# Mutating a minibinder against a Rokubacteria cupin

The target is a cupin type-2 domain-containing protein from unclassified Candidatus Rokubacteria.

Target sequence: MPIASLFDGQAPGSIIVSRKKDYPVVTFDGSSERWTVLGAGLFQGKIRAVVSTLGARSRGVTTEKVVIKPGQMKLFYVLQGKVVLHYNGDRHVLETGDSALLDGGTPHGWENLGGKQAAALWVILG

Starting binder, a 67-residue minibinder: MRLPDMTADELVEYVKRNLRVTNSSGSSGSLSSEDLFRLLVDQFGPVVENDEEYEAALARFRAARRQ

Predicted structure:
Amino acid sequence: MPIASLFDGQAPGSIIVSRKKDYPVVTFDGSSERWTVLGAGLFQGKIRAVVSTLGARSRGVTTEKVVIKPGQMKLFYVLQGKVVLHYNGDRHVLETGDSALLDGGTPHGWENLGGKQAAALWVILG
Amino acid sequence: MRLPDMTADELVEYVKRNLRVTNSSGSSGSLSSEDLFRLLVDQFGPVVENDEEYEAALARFRAARRQ
């Protein structure tokens, strides 16, 4: 067993397969934002992934505050639509296939200014 | 909704009233309270200053979800 696997808390060669029908879906009253939570890796804390969708002309949940996990990084990848990623007071317009790697501890959020649903993948490291 | 303005305690109360977890079939979903809390903190960013405060908020969150 490689020593690195012991530090990551997983046995070597392991795989976690999740099926679309089994993904947890998180919704919030009063918001069009919806999270489809990918994989079981969330409980181990190393990698978390969410497909998030936003309805037409909707603002996603935004953090204006420092996140408690310094050194956390996020990958944001646009799966569908054209969106605005807010980061540290700046606006970044991103289209389908565009991505951003960001410091998760810095204020950020996203919104869909379009007339159709938008979707993005969030991968959270740390 | 103004989730980013919430403290950890306010997030616990908001979730108790407003959050739903299902699976893709529309049935009650399965997501551990710790995993959900971490995801909420990761995405919304309630101010939690240290590990002790985080664990206290998680404990309150777990209790709220049982009700």

Every structure and outcome here is a computed prediction, unconfirmed by experiment.

## Candidate 1

Were the binder to carry T22->S, how would it fare against the target relative to the starting design, our first incumbent?

Result: Likely worse. T22, in the binder's strand, makes a backbone hydrogen bond with target V25, and with serine the complex cannot be placed reliably. Serine has the same backbone atoms, so the loss may reflect threonine's branched side chain, which favors a strand conformation.

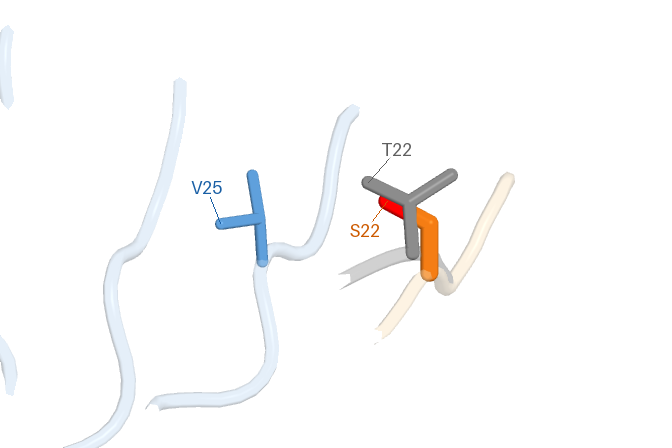
T22->S beside target V25, with the old side chain gray, the new one orange and target residues blue. Throughout, dashed lines are the polar contacts of just the one model drawn; the text follows the consensus of the predictions, so the two can differ.

## Candidate 2

Does D35->A + Q43->M help or hurt?

Result: Neither, in the prediction, so the incumbent stays. Both mutations lie in binder helix 2, where position 35 makes no lasting contact before or after. Q43 rests against target W35 and I124 and hydrogen-bonds to K74, whereas methionine lies against W35, V61 and W122. Added nonpolar contact may offset the lost hydrogen bond, though the two mutations cannot be separated.

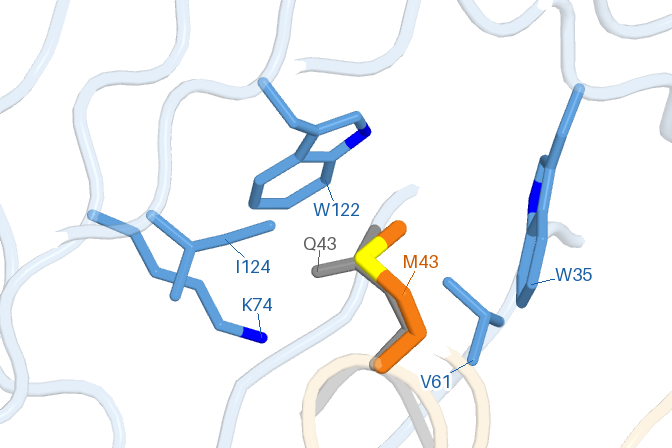
Q43->M among target W35, V61, K74, W122 and I124.

## Candidate 3

True or false: R38->K strengthens predicted binding to the target.

Result: False; modelled binding is essentially unchanged, and R38 stays. In binder helix 2, arginine and lysine both lean on target R48 despite sharing its positive charge. Lysine no longer sits close to target K69, which forms a salt bridge with binder D42. Keeping a long, positive side chain seems to change little overall.

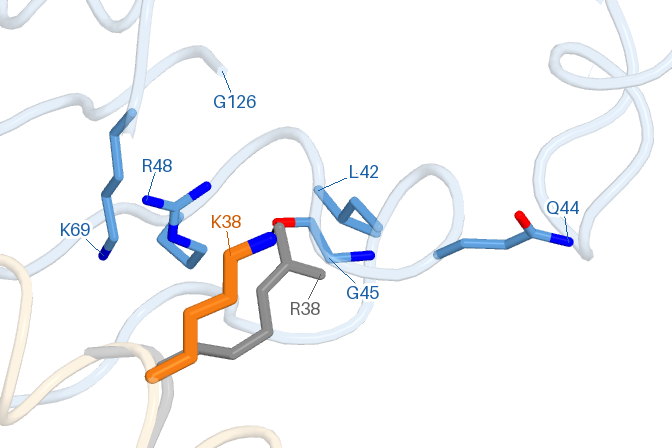
R38->K near target R48 and K69.

## Candidate 4

After R17->K + D42->R, how well is this binder expected to bind?

Result: Probably less well than before. The model finds no dependable arrangement of the pair. Binder R17, in helix 1, only grazes target D29. Binder D42, in helix 2, forms a salt bridge with target R48, hydrogen-bonds to Q72 and, through its backbone, to K74, and touches I124. Reversing its charge in this positive patch is the likelier cause, although neither mutation is tried alone.

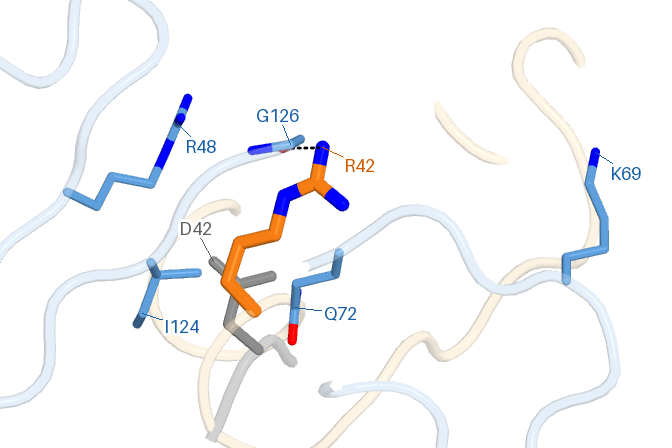
D42->R near target R48, K69, Q72 and I124.

## Candidate 5

What does L39->Q do to predicted affinity for the target?

Result: Reduces it. Binder L39, in helix 2, nestles against target W35, V37 and V50, and the glutamine variant has no trustworthy docked structure. A polar amide probably pays a price for leaving water that this hydrophobic patch cannot repay with hydrogen bonds.

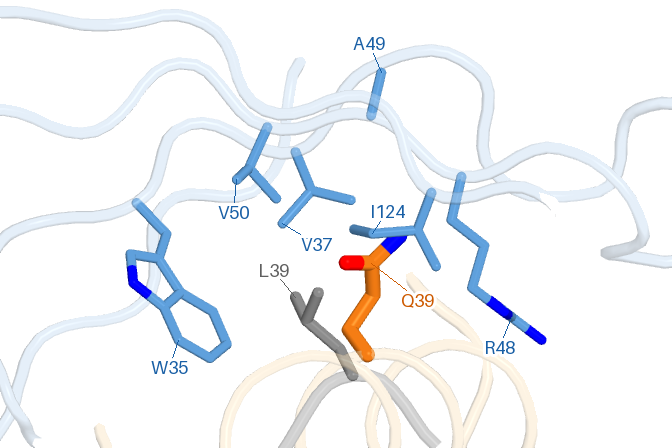
L39->Q beside target W35, V37 and V50.

## Candidate 6

Indicate whether Q43->M + P46->Y raises, lowers or preserves predicted binding.

Result: Raises it, and this becomes the incumbent. Binder M43 again gives up the hydrogen bond to target K74 and lies against W35, V61 and W122, now with a backbone hydrogen bond to T63. In the following binder loop, P46 brushes target V66, while Y46 finds no regular partner. Binder D5 gains a salt bridge with target K65.

Methionine suits these nonpolar neighbors, but it only ties in candidate 2, so it cannot take sole credit. Replacing proline may also let the loop settle differently.

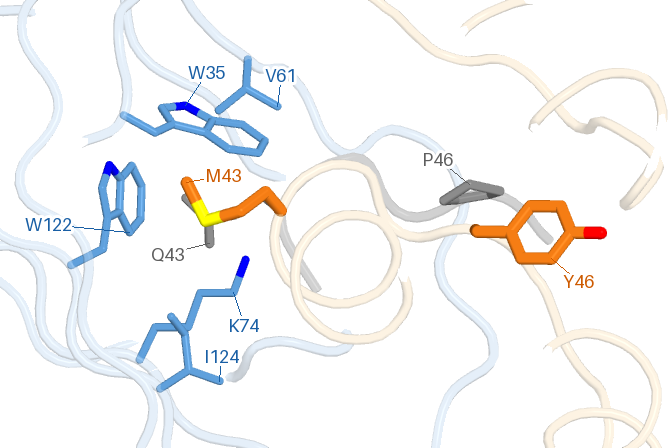
Q43->M + P46->Y, with target W35, V61, K74, W122 and I124.

## Candidate 7

Were the binder to carry N23->Y, how would it fare relative to the incumbent?

Result: Likely worse. N23, just past the binder's strand, skims target K21 through V25. Tyrosine settles against target P24, but neighboring binder S24 loses hydrogen bonds to the backbone of target K20 and Y23 while gaining one to K21. The salt bridge from binder D5 to target K65 also disappears. The bulky ring may disturb the loop more than its own contact is worth.

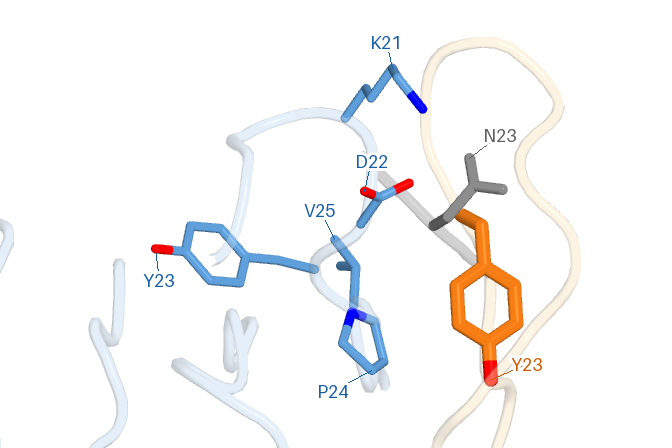
N23->Y alongside target K21, D22, Y23, P24 and V25.

## Candidate 8

Does L19->Y + M43->W help or hurt?

Result: It is predicted to hurt. No convincing complex emerges. L19, in the binder's strand, fits against target V26 and F28, while binder M43 fits against target W35, V61 and W122. Both mutations put a large, rigid ring in place of an aliphatic chain, so crowding at either site is plausible.

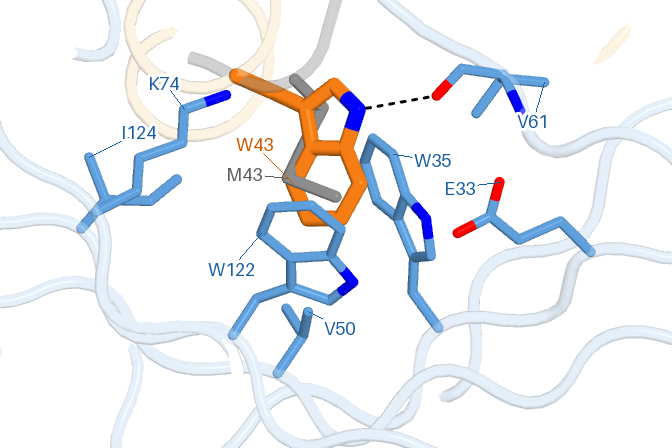
M43->W among target W35, V50, V61, W122 and I124.

## Candidate 9

True or false: D5->N strengthens predicted binding to the target.

Result: True, modelled binding improves, and N5 joins the incumbent. In the binder's N-terminal loop, the salt bridge to target K65 becomes a hydrogen bond. Binder N23 gains contact with target D22, and binder L40 loses contact with target W35. These changes do not clearly explain the gain, but a charge pair appears unnecessary here.

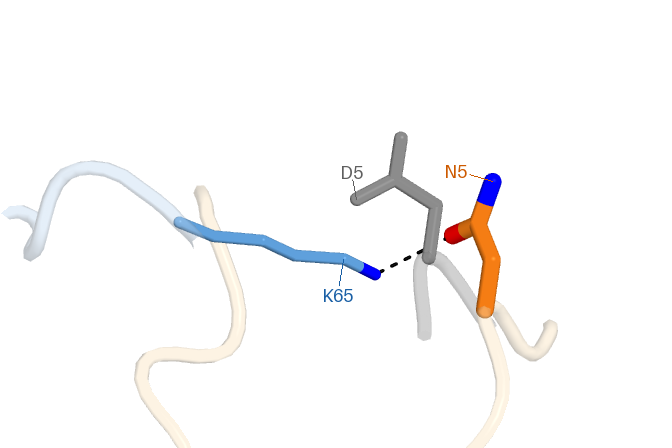
D5->N beside target K65.

## Candidate 10

After L19->D, how well is this binder expected to bind?

Result: Probably far less well than before. Aspartate abandons leucine's contacts with target V26 and F28 and merely skirts D29, another acid. The binder's M1 and R2 also lose their hold on target F28, T62 and E64. New contacts from helix 2 do not compensate. A short, charged side chain seems badly matched to this hydrophobic face of the target strand.

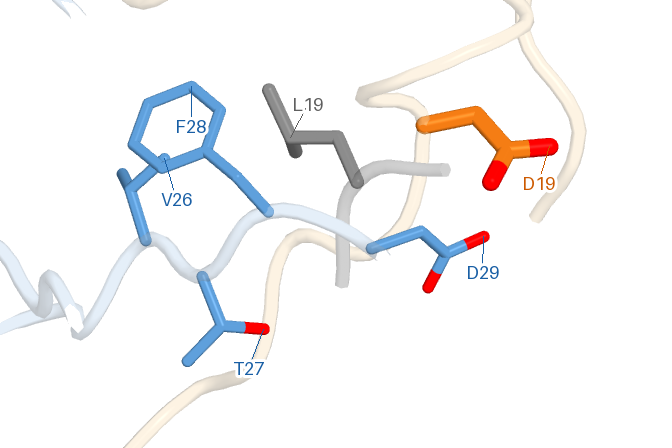
L19->D near target V26, T27, F28 and D29.

## Candidate 11

What does N18->Q + V47->I do to predicted affinity for the target?

Result: Reduces it. At the end of binder helix 1, Q18 keeps the backbone hydrogen bond to target D29. In the loop after helix 2, I47 keeps contact with target K65 and adds V66. Helix 2 gains contacts too, while binder M1 loses its backbone hydrogen bond to target T62. The contacts leave the decline largely unexplained.

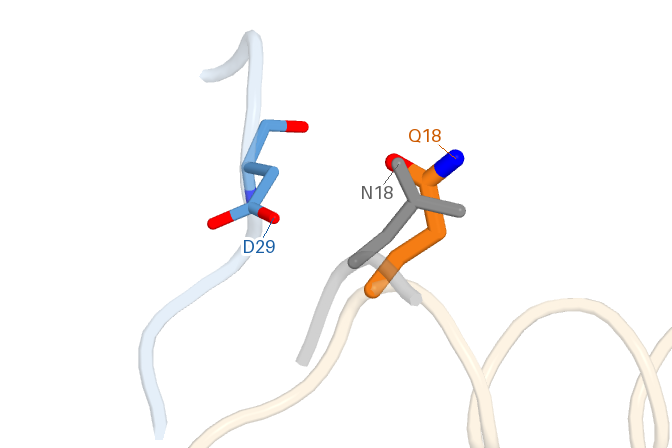
N18->Q beside target D29.

## Candidate 12

Indicate whether D35->T + R38->Y raises, lowers or preserves predicted binding.

Result: Lowers it. In binder helix 2, position 35 trades glancing contact with target A40 and G41 for equally faint contact with L42. Binder R38, though close to the positive target residues R48 and K69, hydrogen-bonds to the backbone of G126, and tyrosine makes no persistent contact. Since lysine is tolerated, position 38 may prefer a long, flexible side chain, but D35->T could share the blame.

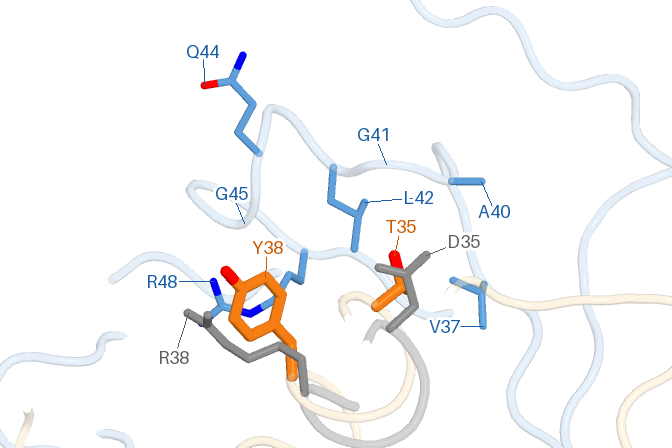
D35->T + R38->Y near target A40, G41, L42 and R48.

## Candidate 13

Were the binder to carry L3->R, how would it fare relative to the incumbent?

Result: Likely better, and R3 is carried forward. L3, in the binder's N-terminal loop, has no stable partner in the incumbent, whereas arginine lies against target K65. Both are positive, so any benefit there presumably comes from their hydrocarbon stems. Binder L39 gains contact with target V37, and binder M43 a backbone hydrogen bond to target T62, while binder M1 and R2 lose contacts. The gain may come from this wider rearrangement.

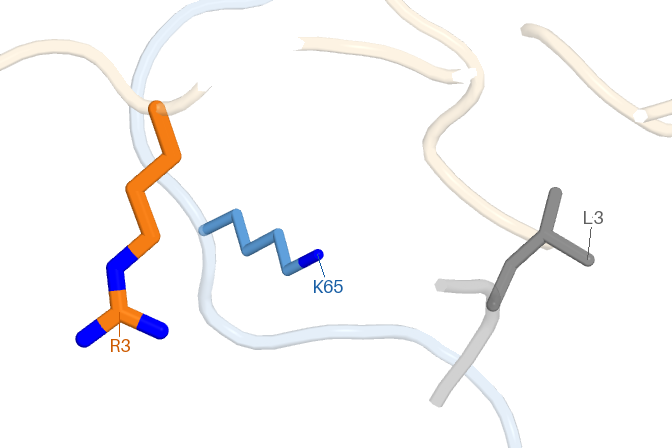
L3->R beside target K65, with the old binder laid onto the new pose.

## Candidate 14

Does S24->P + S25->D help or hurt?

Result: It is predicted to help, and both mutations enter the incumbent. In the loop after the binder's strand, S24 hydrogen-bonds to the backbone of target K20, K21 and Y23. Proline gives this up and rests its ring against K21, Y23 and V25. Binder S25 just reaches target K21, and D25 has no consistent contact. Binder L39 also picks up target V26.

Proline may stiffen the loop, and aspartate may suit the nearby target lysines, but their contributions are not separated.

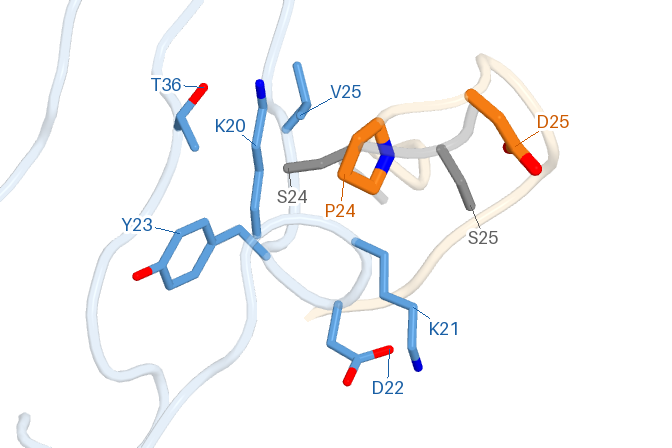
S24->P + S25->D near target K20, K21, Y23 and V25.

## Candidate 15

True or false: L31->I + Y46->A strengthens predicted binding to the target.

Result: False; modelled binding gets much weaker. Both mutations lie in binder loops. I31 touches target P24 as leucine does, and position 46 has no regular partner either way. Yet the binder shifts on the target, and despite some new contacts, its D35, R38 and L39 let go of target G41, F43 and V26, respectively. Either mutation might act indirectly by repositioning helix 2, which lies between them.

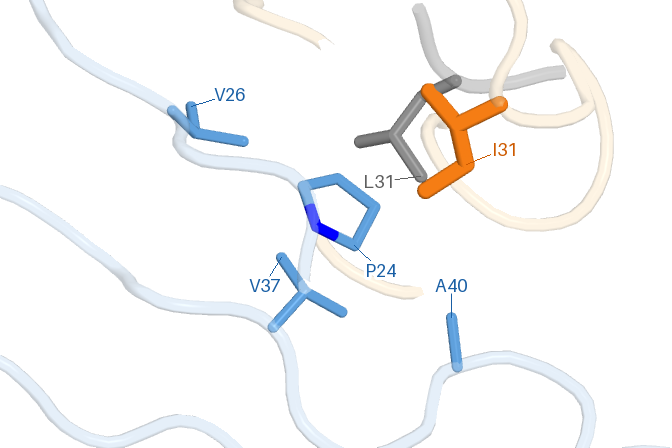
L31->I near target P24, V26, V37 and A40.

## Candidate 16

After L19->A + L31->I, how well is this binder expected to bind?

Result: Probably far less well than before. Binder A19 still touches target F28 but no longer reaches V26, while binder I31 keeps target P24 and adds V37. Helix 2 loses its contacts with target G41, F43 and V26, as in candidate 15. That repetition casts suspicion on the shared L31->I, though it is never tried alone, and alanine may also underfill leucine's place.

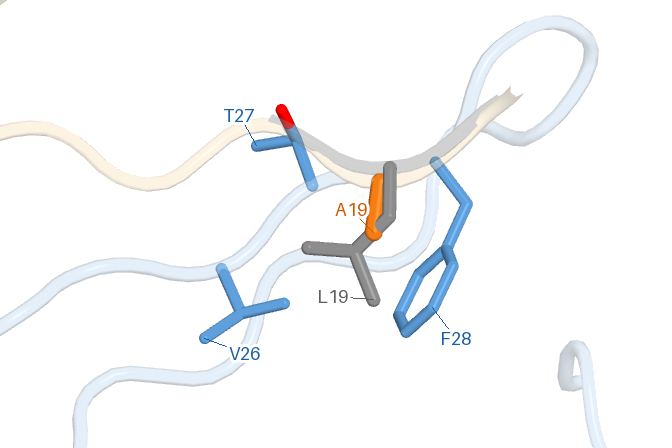
L19->A beside target V26, T27 and F28.

## The resulting design

Candidate 14 is the best overall and is predicted to bind far better than the start. It carries L3->R + D5->N + S24->P + S25->D + Q43->M + P46->Y, and its interface is modelled with confidence.

Final sequence: MRRPNMTADELVEYVKRNLRVTNPDGSSGSLSSEDLFRLLVDMFGYVVENDEEYEAALARFRAARRQ

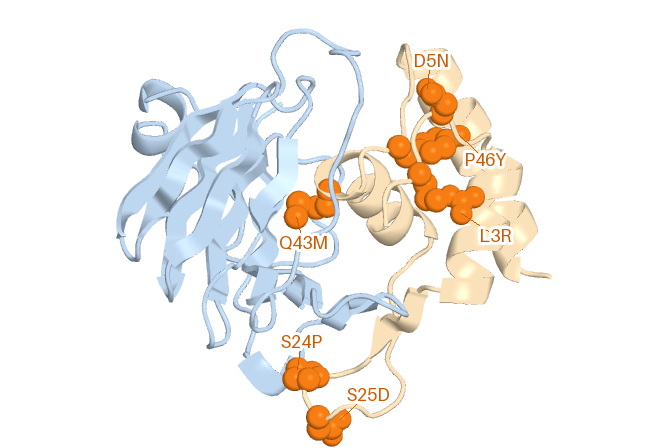
The whole final complex, with the target pale blue, the binder pale orange and side chains that differ from the start as orange spheres.

## What this target wants from a binder

The predictions favor backbone pairing along the target's strand, with binder N18, R20 and T22 meeting target D29, T27 and V25, and R20 adding a salt bridge to D29. They prefer threonine to serine at 22, and leucine at 19 to cover target V26 and F28.

On helix 2, they favor medium-sized hydrophobic side chains: L39 against target V26, W35 and V37, and M43 against target W35, V50 and W122. An acid at binder position 42 complements target R48, while position 38 accepts arginine or lysine. In the loops, they favor R3, N5 and P24 paired with D25, and argue for keeping L31 and Y46.

The clearest things to avoid are a charge at 19, a polar residue at 39 and a bulky ring at 23. Paired mutations also caution against a positive charge at 42, alanine at 19, isoleucine at 31 and aromatic rings at 19, 38 or 43.